Q: The target is an ATPase from Cyanophyceae, possibly a single domain of it: MDVNEVLQFVDRLVFEQTGKHLDDVQKAIVEGTWQRQTYDNIAHECHVNKNYASDVGAELWQLLSQALGEDIKKTNFRSTLERVYIESSCLSRLSKLF

The starting minibinder is: SMPGLIKAFLYVLRNPRKFTPGQYYDLAFGLASQIEAMTKAKLAKSTSKEAIEIMEEAIRVLEASKKRIVAKAKKLKREYAAAGLPLN

In silico complex, binder last:
């Protein structure tokens, strides 16, 4: 699962829940978090205040937690999505046996 | 059926807030039945090595998923009971 696939997946979940696509700051948070970057680095790269990036991130994790029915935070975002991807891939392979 | 169960499981993963505690328990029961069926099927002489490998991976993944689904069903049951909502 590469970062572009992660962005598409997160964007779909957010759109289904809010009717809005990810904005540039939200995209930067998804990308940076996937790459294990800090909010300092993310905020610097997208030219925003660190506290603003952290607030946007907190709201994003709450939206994803609601969409996936799990407690999602910056610290577990990558591992959670990797597990969902593995589950989906495994089930897809299994479905082809029928 | 296995294709129907797989479709339902993927739908629940992508739409967890649309289901009741009873529906989560029903899914967990279906997963348990399919895990048992695969455990038996992988031992059949006619089952290919490739099919056995796919079923063994699926068994591991679905066992873990079933545990999470049961835990979620228990959590939702407590929340529904507190809110006076029907479990089904």

A: Every structure and binding effect discussed here is inferred by computation, not observed.

Q: Step 1 makes Leu13Tyr, Arg68Ile and Lys72Arg in the binder. Does it bind more or less avidly?

A: Less avidly, the prediction suggests. Position 13 is in helix 1, and the other two are in helix 3. Neither the start nor the variant has a reliable placement on the target, so contacts cannot explain the loss, and no single substitution can be blamed.

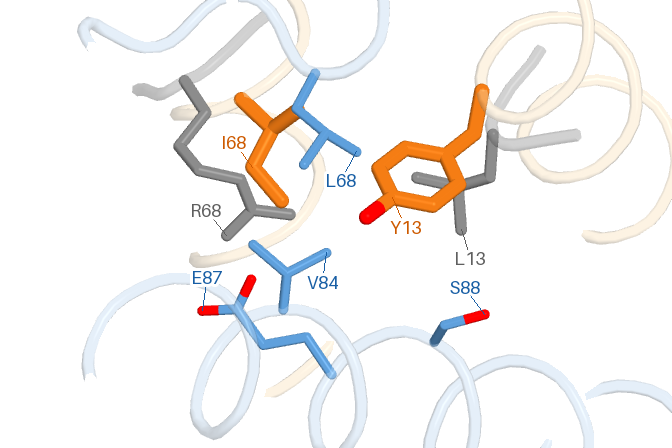
Arg68Ile and Leu13Tyr with target Leu68, Val84, Glu87 and Ser88, the old binder laid onto the new pose, showing old side chains in gray, new ones in orange and target residues in blue. Only one of the repeated predictions is pictured each time, with dashes for its possible hydrogen bonds; the text follows the consensus of the predictions, so the two can differ.

Q: Would Leu62Lys be a step backward from the start?

A: Yes, predicted binding worsens. A hydrophobic side chain in the binder's helix 3 becomes charged, which would be costly if it needs to be buried. That is only an inference, since both poses are uncertain.

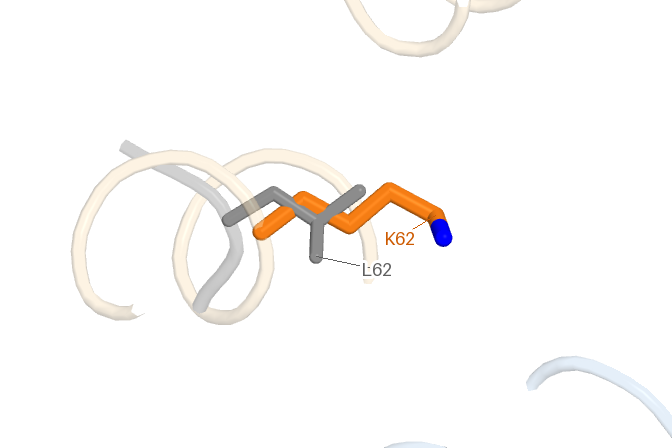
Leu62Lys, the old binder laid onto the new pose, with no target residue near enough to draw.

Q: My colleague thinks the Arg68Glu variant binds more poorly than the start. Is that true?

A: The prediction agrees with your colleague. This reverses a charge on the binder's helix 3, but there is no dependable pose to show what either charge meets.

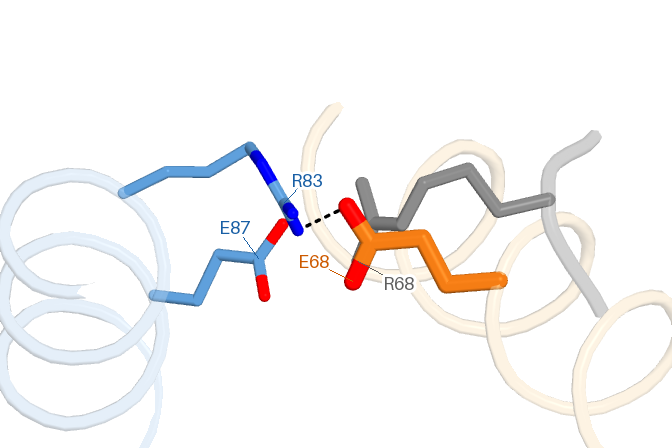
Arg68Glu with target Arg83 and Glu87.

Q: How would Met38Phe change engagement with the target?

A: It weakens predicted engagement. A flexible side chain in the binder's helix 2 gives way to a rigid aromatic ring. The docking stays unresolved, so the cause is unclear.

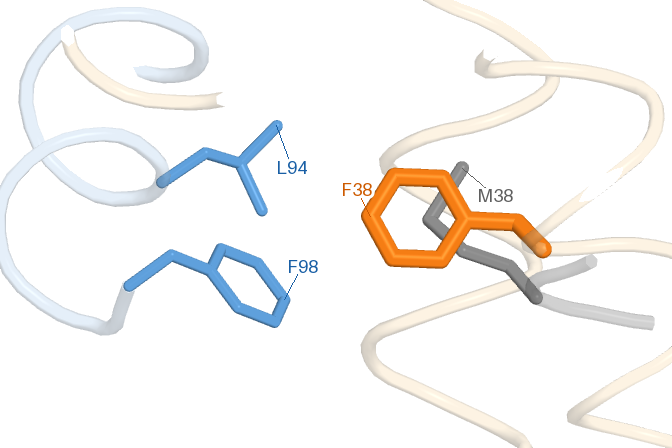
Met38Phe with target Leu94 and Phe98.

Q: After Ile54Val, is binding more or less avid?

A: Less avid, by the computation. Valine keeps the branching at this helix 3 position of the binder but is one carbon smaller. It may bury less surface, though no trustworthy contacts confirm that.

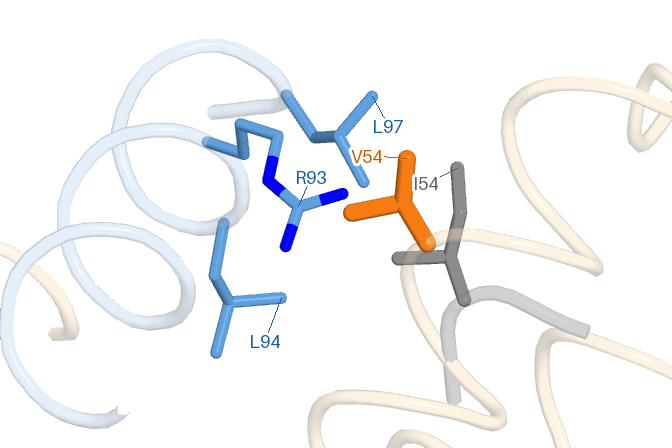
Ile54Val with target Arg93, Leu94 and Leu97.

Q: Would Glu57Leu set the binder back?

A: Yes, binding is expected to worsen. The binder's helix 3 trades an acid for a hydrophobic side chain and still finds no definite place on the target, which leaves the loss unexplained.

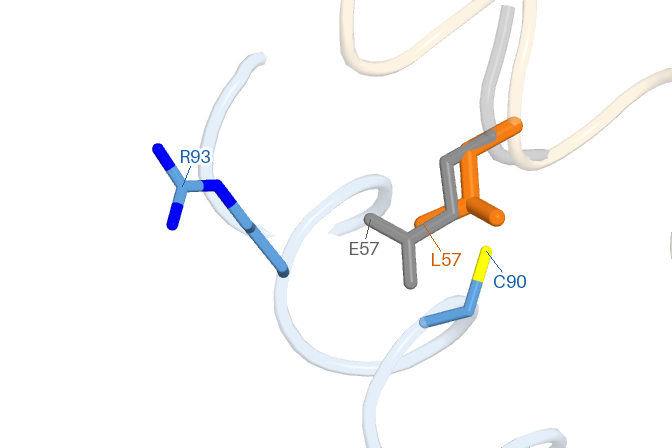
Glu57Leu with target Cys90 and Arg93.

Q: Is my colleague right that Ile54Met binds more poorly than the start?

A: Yes, according to the prediction. Methionine is longer and unbranched, and again the pose is uncertain. With valine also worse, binder position 54 may favor isoleucine's particular shape. The start remains the best design so far.

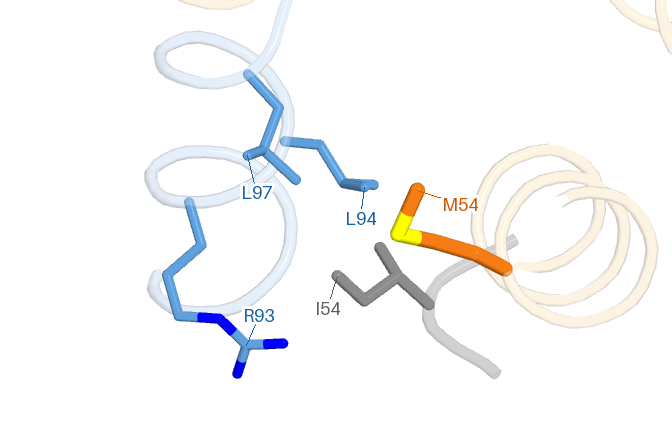
Ile54Met with target Arg93, Leu94 and Leu97.

Q: What does Leu10Glu do to engagement?

A: It strengthens predicted engagement and is carried forward. The binder now settles on the target, yet its new Glu10, in helix 1, makes no lasting contact there. The benefit may be indirect: replacing an exposed hydrophobic side chain with a charge could discourage competing arrangements.

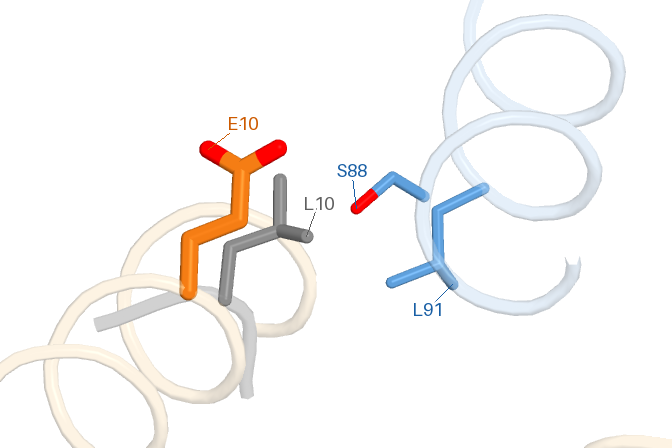
Leu10Glu with target Ser88 and Leu91.

Q: Step 9 adds Val12Ile, Ser65Gln and Leu87Asn to that design. More avid or less?

A: Far less avid, the modelling suggests, so none is kept. Beforehand, the binder's Ser65 in helix 3 hydrogen-bonds to target Glu87, while its Val12 in helix 1 and Leu87 in a loop have no persistent partners on the target. Afterward, the whole placement is in doubt. The three changes come together, so the culprit is unknown.

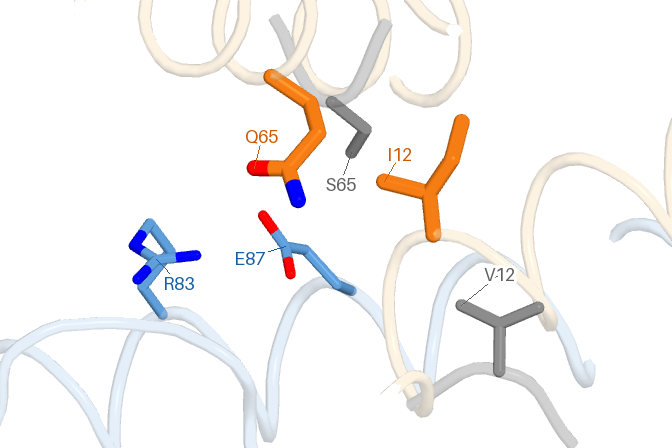
Ser65Gln and Val12Ile with target Arg83 and Glu87.

Q: Would Met2Leu, Phe9His and Ala41Glu together be a step backward?

A: No, a large predicted step forward, and all three are kept. In the binder's helix 1, Leu2 rests against target Leu94 and Phe98, as methionine did. His9 gives up phenylalanine's contacts with target Glu87 and Leu91. Position 41, in helix 2, has no regular contact before or after.

The interface also shifts elsewhere. Binder Arg14 now meets target Leu68, binder Thr39 meets target Leu94, and binder Lys42 hydrogen-bonds to the backbone of target Leu97. Meanwhile, binder Pro16, Met38 and Ser65 let go of target Ala67, Leu94 and Glu87, respectively. The gain may reflect better overall seating, but no one substitution can take the credit.

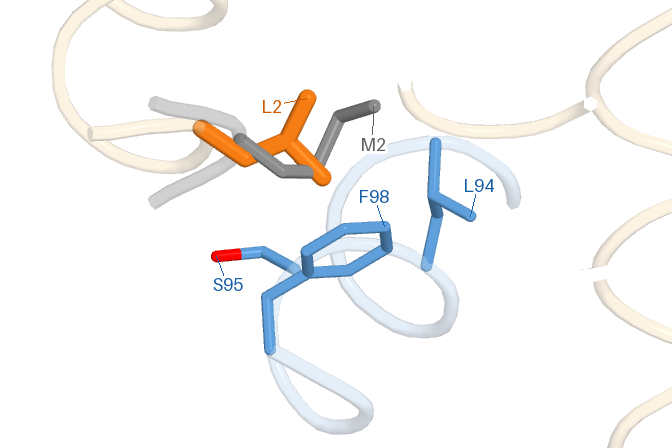
Met2Leu with target Leu94, Ser95 and Phe98.

Q: My colleague expects Leu13Lys to bind more poorly than the best design so far. Does it?

A: No, predicted binding is comparable, and leucine stays. The binder's Leu13, in helix 1, only grazes target Leu68 and Gly69, whereas lysine forms a salt bridge with target Glu87. The cost of stripping water from the charges may cancel their attraction.

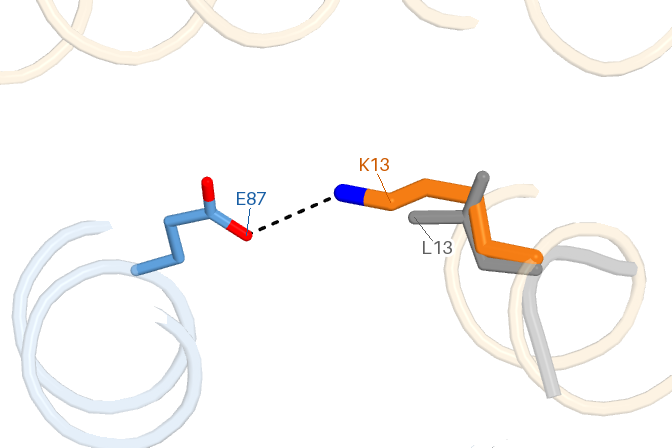
Leu13Lys with target Glu87.

Q: How would Ile6Val, Lys42Leu and Arg68Met change engagement?

A: They greatly weaken predicted engagement. All three original binder residues touch the target. Ile6 in helix 1 lies against target Leu91 and Ser95. Lys42 in helix 2 leans on target Leu97 and Phe98 and hydrogen-bonds to the Leu97 backbone. Arg68 in helix 3 forms a salt bridge with target Glu87 and lies along target Arg83, despite their like charges.

Valine offers less bulk, and neither leucine nor methionine can supply those polar bonds. The variant has no reliable pose, and any of these losses could be responsible.

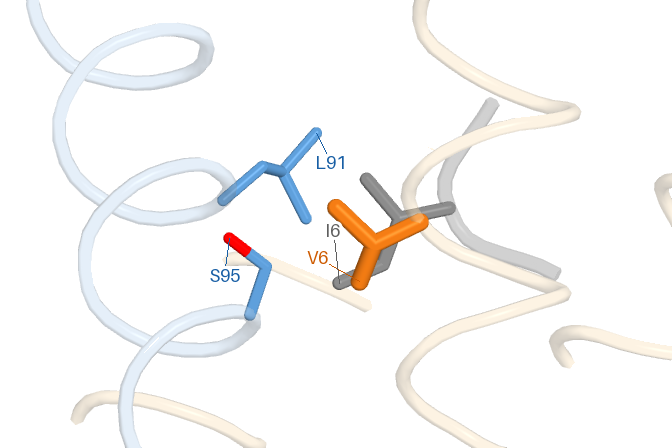
Ile6Val with target Leu91 and Ser95.

Q: With Ser65Gln alone, does the binder hold on more or less avidly?

A: More avidly, the prediction indicates, making this the best design so far. The binder's Ser65 has had no consistent partner since step 10. Glutamine restores the hydrogen bond to target Glu87, probably because its longer side chain reaches the acid. Binder Ile6 also gains contact with target Leu94.

This substitution is part of the losing trio in step 9, on an earlier design. A combination can lose even when one of its parts is useful in another setting.

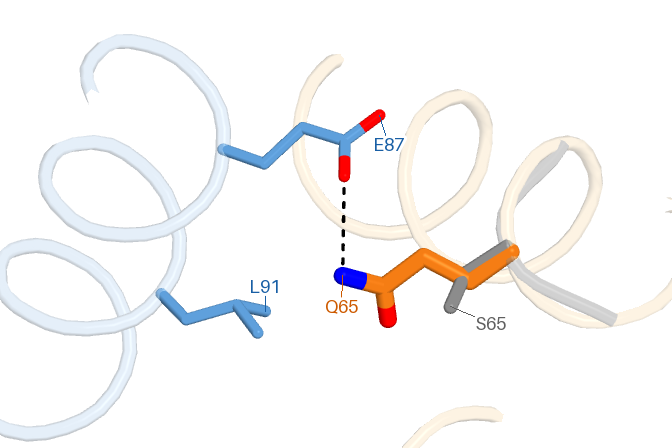
Ser65Gln with target Glu87 and Leu91.

Q: Would Arg68Ala be a step backward?

A: Yes, predicted binding worsens sharply. Alanine can neither pair with target Glu87 nor reach along target Arg83, and the binder's placement becomes uncertain. This isolates the binder's Arg68, whose contacts appear to outweigh any repulsion from target Arg83. The losing variants with isoleucine, glutamate or methionine here also lack its positive charge, though only glutamate is tried alone.

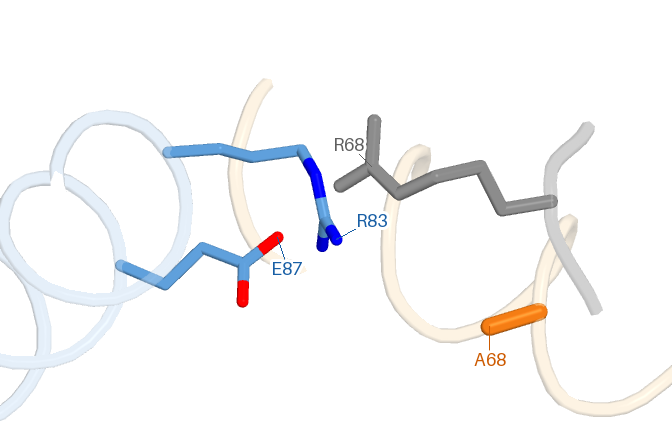
Arg68Ala with target Arg83 and Glu87.

Q: Is Leu62Met a poorer binder than the best design so far, as my colleague suspects?

A: No, computed binding is about the same, so leucine is retained. Either side chain at binder position 62 nestles against target Leu91. With methionine, binder Ile6 and Thr39 lose touch with target Leu94, and binder Arg14 loses its backbone hydrogen bond with target Gly69, at no clear cost. Given the earlier loss with lysine, hydrophobic character seems to matter more here than exact shape.

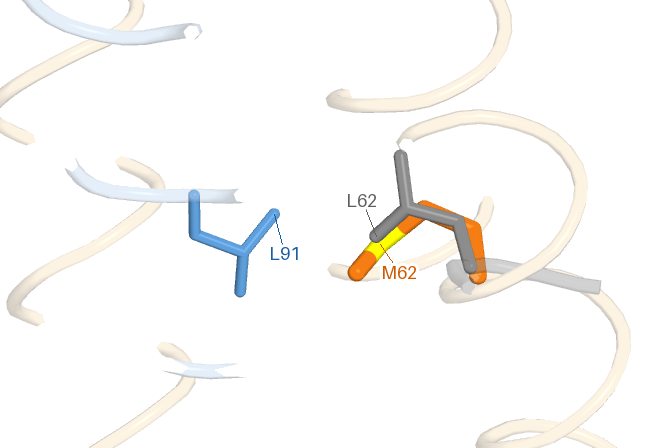
Leu62Met with target Leu91.

Q: How would Glu10Tyr, Arg14Tyr and Ala51Val affect engagement?

A: They weaken predicted engagement severely. In the binder's helix 1, Glu10 merely brushes target Ser88 and Leu91, while Arg14 lies against target Leu68 and shares a backbone hydrogen bond with target Gly69. Binder Ala51, in helix 3, sits against target Leu97. After the changes, no dependable pose remains. The two rings or the bulkier valine may disturb the fit, but their effects cannot be separated.

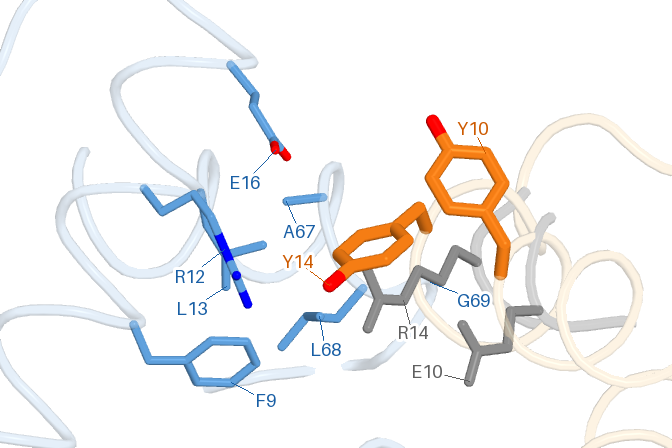
Arg14Tyr and Glu10Tyr, the variant laid onto the earlier design's pose, with target residues including Phe9, Arg12, Leu68 and Gly69.

Q: Which design is best overall?

A: The one from step 13, carrying Met2Leu, Phe9His, Leu10Glu, Ala41Glu and Ser65Gln. It is predicted to bind far better than the start, with a confidently modelled interface.

Its sequence is: SLPGLIKAHEYVLRNPRKFTPGQYYDLAFGLASQIEAMTKEKLAKSTSKEAIEIMEEAIRVLEAQKKRIVAKAKKLKREYAAAGLPLN

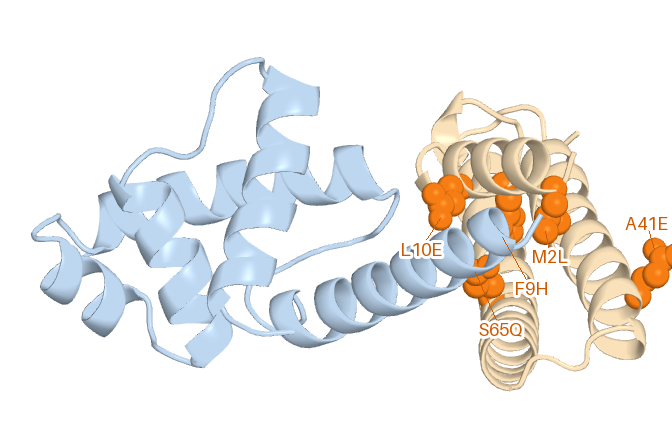
The whole final complex, with the target in pale blue, the binder in pale orange and side chains that differ from the start as orange spheres.

Q: What does this target want from a binder?

A: The predictions favor mostly hydrophobic cover for the target's helical patch of Cys90, Leu91, Leu94 and Leu97, plus neighboring Phe98. The binder supplies it through Leu2, Ile6, Ala51, Ile54, Met55, Ala58, Val61 and Leu62, helped by Thr39, Lys42 and Glu57. Isoleucine is preferred at 54, and either leucine or methionine serves at 62.

Target Glu87 favors long polar partners: binder Gln65 for a hydrogen bond and binder Arg68 for a salt bridge. At the target's Leu68 and Gly69, the binder's Arg14, Pro16 and Lys72 add close contacts and hydrogen bonds to the Gly69 backbone. Glutamate is favored over leucine at binder position 10, despite scarcely meeting the target.

Above all, the predictions argue against removing the binder's Arg68. On weaker evidence, from uncertain poses, they also disfavor lysine at binder position 62, phenylalanine at 38, leucine at 57, and valine or methionine at 54. An extra salt bridge, as with Leu13Lys, need not improve predicted binding.